Scientist: The target is the CBM20 domain of alpha-amylase from Niallia circulans.

Target sequence: TGEPQADSVTFRVSVPGSTPANAPVYLTGSFNSWNAADPAYLLTRGSDGIYSITLNLPAGSAVTYKLTRGSWATVETASSGADITNRTLTPAGGAQTVTLTVQRWKD

Starting minibinder: RSERELIEEAADRIVERVKRDPPSVYYVAETAKREGRGEEVRYAIERVKEIEAESEKERKMYRTMADRALDLLDQ

Computed backbone of the complex, before any changes:
């Protein structure tokens, strides 16, 4: 049948130096109705400063997303401060890692 | 152009923006509320609920987002 296996996608996110040391960082996207502060999508910051989360996202179903610090006022932007297009991923199946850099926060 | 046509054109622009970038519906609501102009965007936000989606999950997403945006206006 076509029942998807739980496909793990690990997001590893680098953040700009302006990021407060204890700042929460969230994924927000099509998978959670773009809730900018969804506790289920709160990333964990490692000792190396990299934020990470592993999600089960069905293979073949495209998702769009962005990173926030918990509000739309703190959504990621381009280094210029301009809005970026939403990031896109179509999970491939099996375990995969997506490595990202947030260039700047909107605030 | 008639007042009705201007209102529909403004709503069309917001809806098209939301289709390209769904979270912009929240920016529209927050900005309008901050400026005391929430009623100017209410119609457009209601129309977001009617966006023709490719899947039921996407349709629910738009309805959820529109409801949250309307709640922001009413805070």
């Amino acid at each position: 049948t076509g029942e998807p296996q739980a496909d793990s996608v690990t997001f590893r996110v680098s953040v700009p130096g302006s990021t407060p040391a204890n700042a929460p960082v969230y994924l927000t996207g099509s998978f959670n109705s773009w809730n900018a502060a969804d506790p289920a999508y709160l990333l964990t910051r490692g000792s190396d400063g990299i934020y990470s989360i592993t999600l089960n996202l069905p293979a073949g179903s495209a998702v769009t997303y962005k990173l926030t610090r918990g509000s739309w006022a703190t959504v990621e932007t381009a280094s210029s401060g301009a809005d970026i297009t939403n990031r896109t991923l179509t999970p491939a199946g099996g375990a995969q890692t997506v490595t990202l850099t947030v260039q700047r926060w909107k605030d | 152009r008639s007042e009705r046509e201007l209102i529909e054109e403004a709503a069309d622009r917001i809806v098209e923006r939301v289709k390209r970038d769904p979270p912009s519906v929240y920016y529209v609501a927050e900005t309008a509320k901050r400026e005391g102009r929430g009623e100017e965007v209410r119609y457009a936000i209601e129309r977001v609920k009617e966006i023709e989606a490719e899947s039921e999950k996407e349709r629910k997403m738009y309805r959820t987002m529109a409801d949250r945006a309307l709640d922001l206006l009413d805070q």

All structures and binding effects here come from computation rather than measurement.

In the first step, do the binder substitutions Tyr27Arg and Glu50Gly make it less sticky toward the target?

Colleague: No, it is predicted to be about equally sticky, so the starting design remains the parent, the one we build on. Binder Tyr27 rests against target Trp72, whereas arginine only grazes target Trp72 and Asp83. Position 50 makes no lasting contact either way. The aromatic ring at 27 may be dispensable.

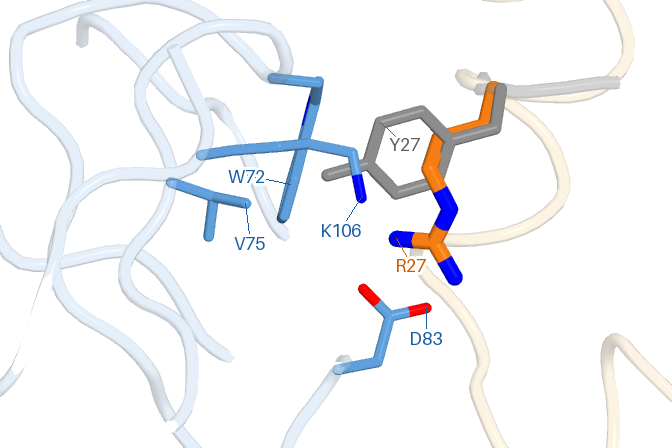
Tyr27Arg, with the old side chain gray, the new one orange, and target Trp72, Val75, Asp83 and Lys106 blue. The close-ups each come from a single predicted structure, whose polar contacts are dashed; some don't hold up in repeat predictions, and the text doesn't count them.

Scientist: Which better describes the variant with Ala10Gly, Arg13Ala, Arg20Glu and Tyr27Glu: stronger than the parent, or weaker?

Colleague: Weaker, by prediction, so the parent stays. Binder Arg20 originally brushes target Asn86 and Tyr27 meets target Trp72, while positions 10 and 13 have no stable partner. The variant cannot be placed reliably. Its considerably more negative charge might matter, but no single substitution can be blamed.

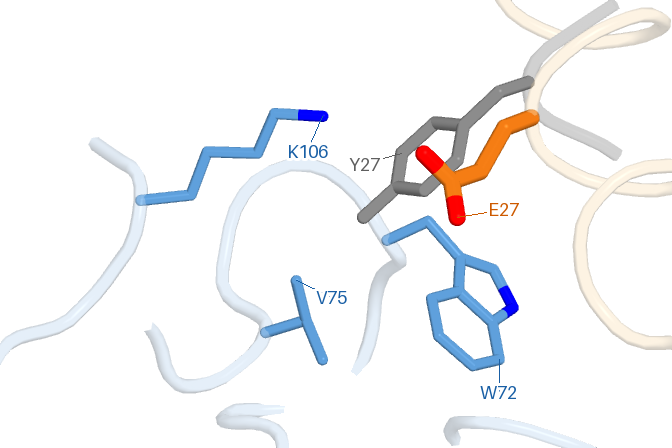
Tyr27Glu, with target Trp72, Val75 and Lys106.

Scientist: After Asp21Asn, Pro23Gly, Met61Pro and Met65Leu, does it bind more or less avidly?

Colleague: Far less avidly, the prediction suggests, and we keep the parent. There, binder Asp21 hydrogen-bonds to target Asn86, Pro23 lies against target Trp34 and Trp72, and both methionines cover target Ser33 and Trp34. No convincing complex emerges afterward. Glycine removes a nonpolar ring and proline tends to break helices, so both packing and fold could suffer.

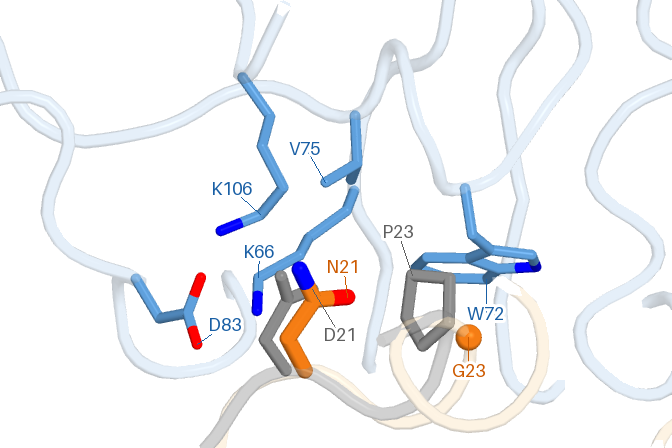
Asp21Asn and Pro23Gly, the old binder overlaid on the new pose, with target Lys66, Trp72, Asp83 and Lys106.

Scientist: With Tyr26Trp, Tyr27Ile and Thr64Leu, does the binder become less sticky?

Colleague: Yes, far less sticky in the model, so these are dropped. Binder Tyr26 hydrogen-bonds to the backbone of target Ser33 while fitting against Trp34 and Trp72. Binder Tyr27 and Thr64 touch target Trp72 and Ser33, respectively. Tryptophan is bulkier and lacks tyrosine's hydroxyl, which could spoil that fit, though the variant's own contacts are uncertain.

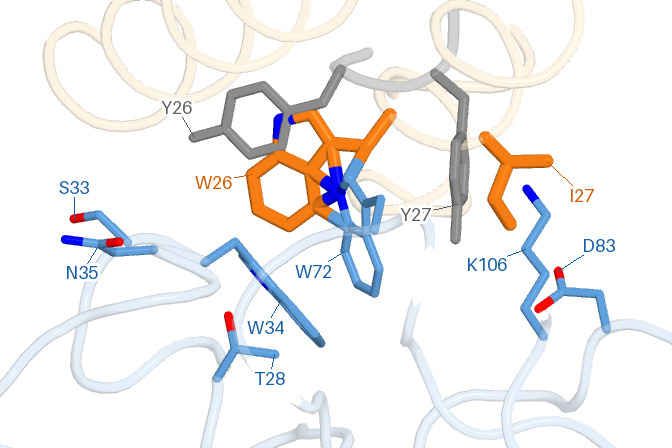
Tyr26Trp and Tyr27Ile, with target residues including Ser33, Trp34, Asn35 and Trp72.

Scientist: Do Tyr27Glu, Glu39Asp and Ala44Gly give a stronger binder or a weaker one?

Colleague: Neither; predicted binding is about equivalent, and the parent stands. Binder position 27 trades packing against target Trp72 for a salt bridge with Lys106, but also approaches the target's negative Asp83. Attraction may offset repulsion and lost packing. Positions 39 and 44 have no steady contact before or after.

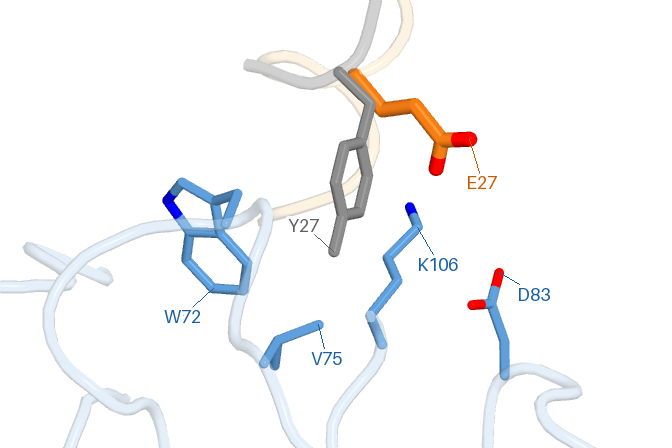
Tyr27Glu, with target Trp72, Val75, Asp83 and Lys106.

Scientist: After Tyr27Gln, Thr31Ile and Ala44Gly, is binding more or less avid?

Colleague: More avid, as computed, and this becomes the parent. Binder Gln27 gives up tyrosine's contact with target Trp72, and positions 31 and 44 hold no steady contact in either version. These contacts don't explain the gain.

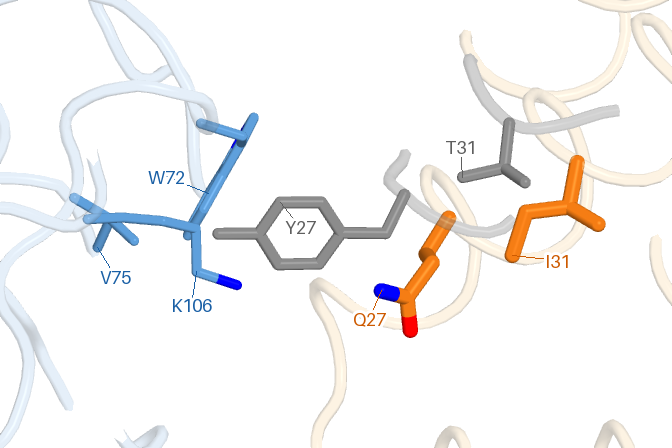
Tyr27Gln and Thr31Ile, with target Trp72, Val75 and Lys106.

Scientist: Does adding Glu3Tyr and Ala10Gly make it less sticky?

Colleague: No, it is predicted to become stickier, and both carry forward. Binder position 3 sits in the first helix and 10 in a loop. Neither engages the target consistently, before or after, so the cause is unclear.

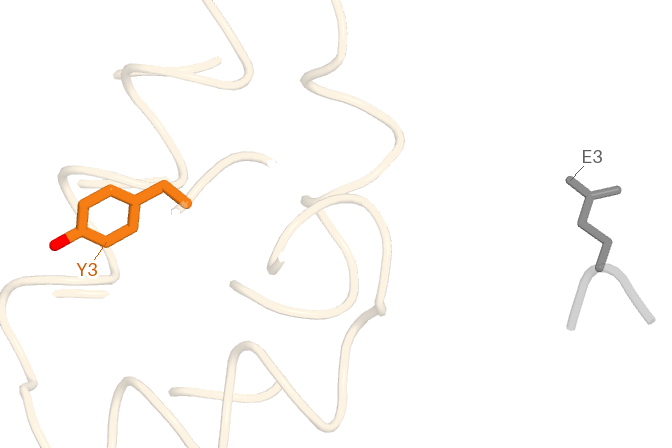
Glu3Tyr, the old binder overlaid on the new pose, with no target residue near enough to draw.

Scientist: Is the Arg20Gln and Arg68Leu variant stronger than this parent, or weaker?

Colleague: Much weaker in the prediction, so neither is kept. In the parent, binder Arg20 skims target Asn86 and Arg68 leans on target Asn35. The variant has no dependable placement. Long, polar arginines may suit these loop asparagines, although the two effects cannot be separated.

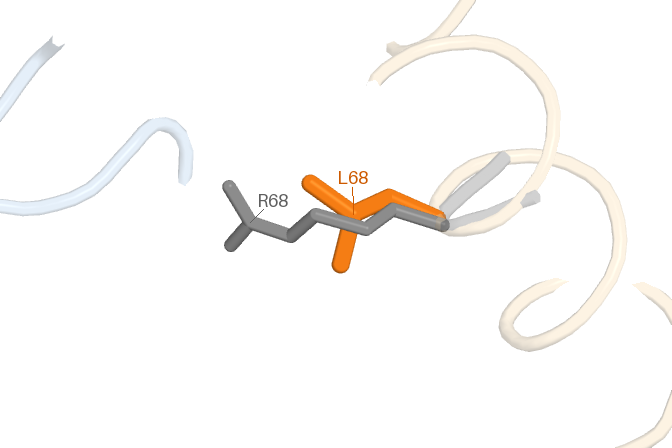
Arg68Leu, the old binder overlaid on the new pose, with no target residue within drawing range.

Scientist: After Val18Ile and Pro23Gly, does it bind more or less avidly?

Colleague: Far less avidly, as modelled, and the parent is retained. Binder Val18 has no regular target partner, but Pro23 sits against target Trp34 and Trp72. Proline's rigid ring suits flat aromatic faces, whereas glycine offers flexibility and no side chain. Both variants carrying Pro23Gly lack a credible complex, which implicates it without isolating it.

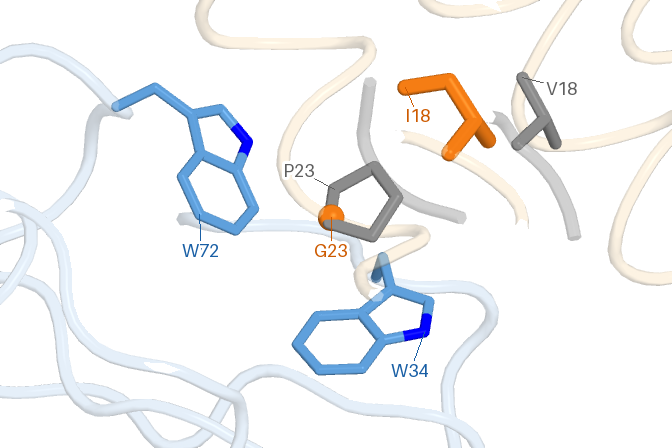
Pro23Gly and Val18Ile, with target Trp34 and Trp72.

Scientist: With Gly44Ala, Lys57Ser and Thr64Tyr, does stickiness fall?

Colleague: Yes, predicted stickiness falls sharply, and these are discarded. Binder Thr64 nestles against target Ser33, Lys57 grazes target Phe31, and Gly44 has no lasting contact. The new arrangement is unresolved. Tyrosine might crowd the space beside Ser33, as the earlier leucine at 64 might, but both came with other substitutions.

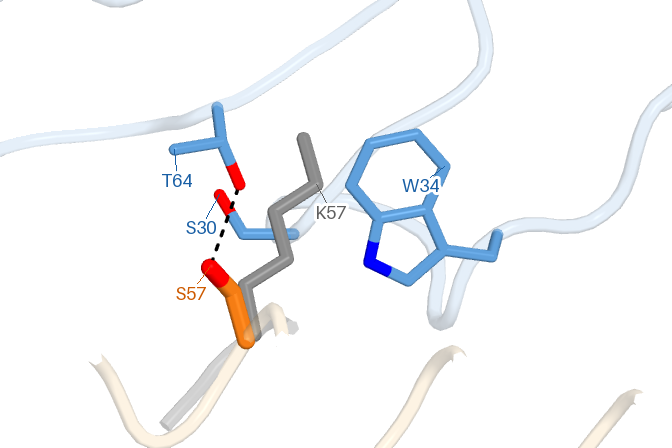
Lys57Ser, the old binder overlaid on the new pose, with the target's Ser30, Trp34 and Thr64.

Scientist: Which describes Lys57Leu, Met65Tyr and Arg68His together: stronger or weaker?

Colleague: Far weaker, computationally, so the parent holds. Binder Met65 lies against target Ser33 and Trp34, Arg68 meets target Asn35, and Lys57 lightly touches target Phe31. The variant's contacts cannot be trusted. Flexible methionine may mould itself to the tryptophan in a way that a rigid ring cannot.

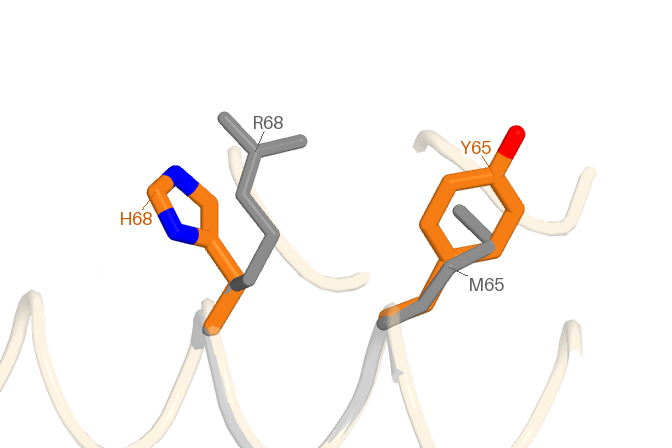
Met65Tyr and Arg68His, the old binder overlaid on the new pose, with no target residue close enough to show.

Scientist: After Tyr26Phe, Lys57Ser and Lys60Glu, is binding more or less avid?

Colleague: Far less avid, by prediction, and none is adopted. Binder Tyr26 touches target Trp34 and hydrogen-bonds to the Ser33 backbone, while the lysines make little or no contact. No reliable complex forms in the model. Phenylalanine keeps the ring but loses the hydroxyl, suggesting that the bond matters, though the charge changes could contribute.

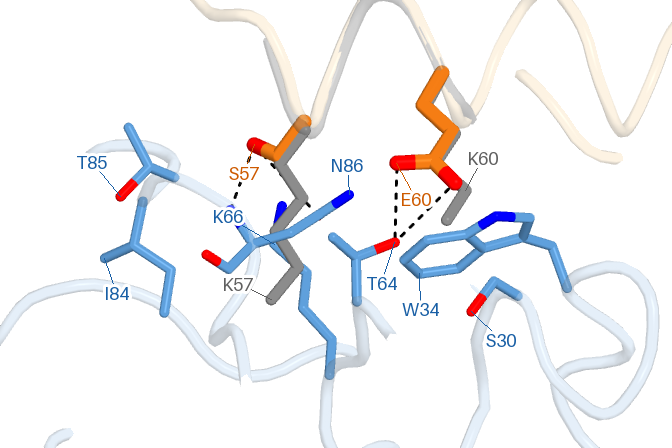
Lys57Ser and Lys60Glu, the old binder overlaid on the new pose, with target residues including Ser30, Trp34, Lys66 and Asn86.

Scientist: Do Arg13Ala, Ser24Ala, Ser55Thr and Leu72Glu leave the binder less sticky?

Colleague: No, it is expected to be stickier, and it becomes the parent. None of these positions contacts the target steadily, before or after. Elsewhere, binder Tyr3 gains packing and a hydrogen bond with target Asp83, and Gln27 gains a hydrogen bond to target Lys106. Binder Met61 leaves target Ser30, and binder Thr64 leaves target Ser33. The benefit may come indirectly, from a shift in seating.

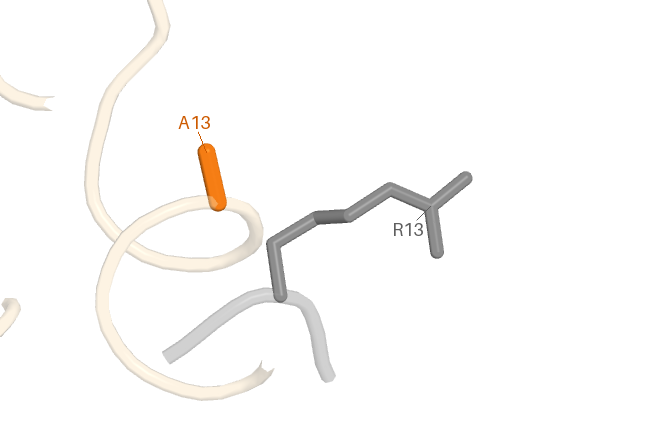
Arg13Ala, with no target residue near enough to draw.

Scientist: Is the variant with Pro22Asn, Glu30Met, Ile31Tyr and Met65Leu stronger or weaker?

Colleague: Much weaker, the model indicates, so the parent stays. Binder Glu30 rests against target Trp72 and Ala73 and forms a salt bridge with Lys106, which methionine cannot do. Binder Pro22 and Ile31 only brush target Trp34 and Lys106, respectively, while Met65 covers target Ser33 and Trp34. With no trustworthy placement afterward, the lost charge and the branched leucine are only suspects.

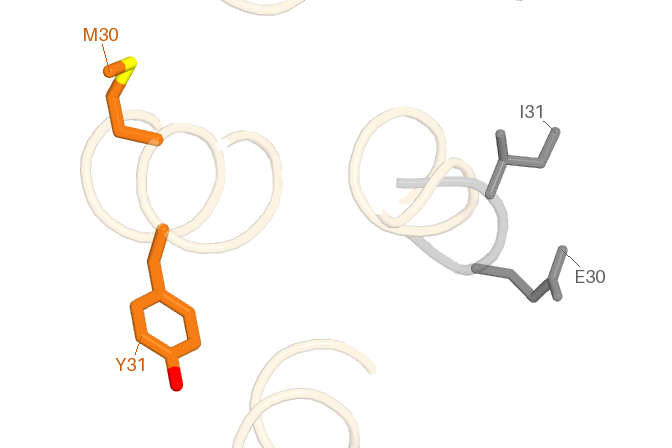
Glu30Met and Ile31Tyr, the old binder overlaid on the new pose, with no target residue within drawing range.

Scientist: Which design comes out best overall?

Colleague: The current parent, carrying Glu3Tyr, Ala10Gly, Arg13Ala, Ser24Ala, Tyr27Gln, Thr31Ile, Ala44Gly, Ser55Thr and Leu72Glu. It is predicted to be far better than the start, with moderate confidence in its interface.

Final sequence: RSYRELIEEGADAIVERVKRDPPAVYQVAEIAKREGRGEEVRYGIERVKEIEAETEKERKMYRTMADRALDELDQ

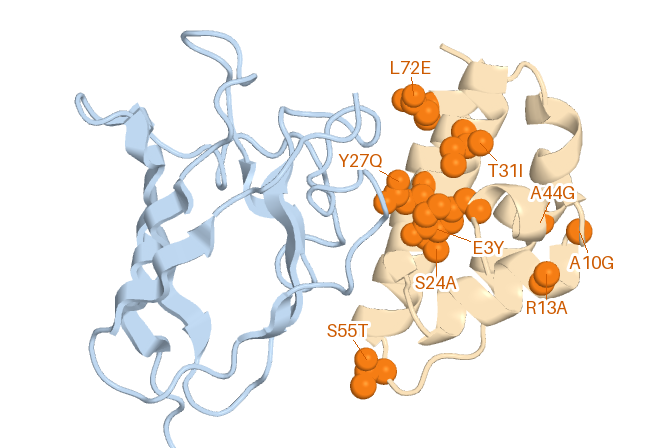
The final complex, with the target pale blue, the binder pale orange and side chains that differ from the start as orange spheres.

Scientist: What does this target want from a binder?

Colleague: The predictions favor snug packing around target Ser33, Trp34 and Trp72. The binder supplies a compact ring at Pro23, an aromatic ring with a hydrogen-bonding hydroxyl at Tyr26, and flexible nonpolar chains at Met61 and Met65.

Around that patch, they favor complementary polar groups. Binder Glu30 and Gln27 pair with target Lys106, binder Arg17 and Tyr3 with target Asp83, binder Asp21 with target Asn86, and binder Arg68 with target Asn35. Position 27 accepts varied chemistry, and every gain comes from substitutions whose new side chains initially lack steady contact.

They disfavor combinations that remove the binder's Pro23 ring, Tyr26 hydroxyl or Glu30 charge, enlarge Thr64, or replace Met65 or the lightly touching Arg20 and Lys57. Those substitutions all come in groups, so each warning remains an inference.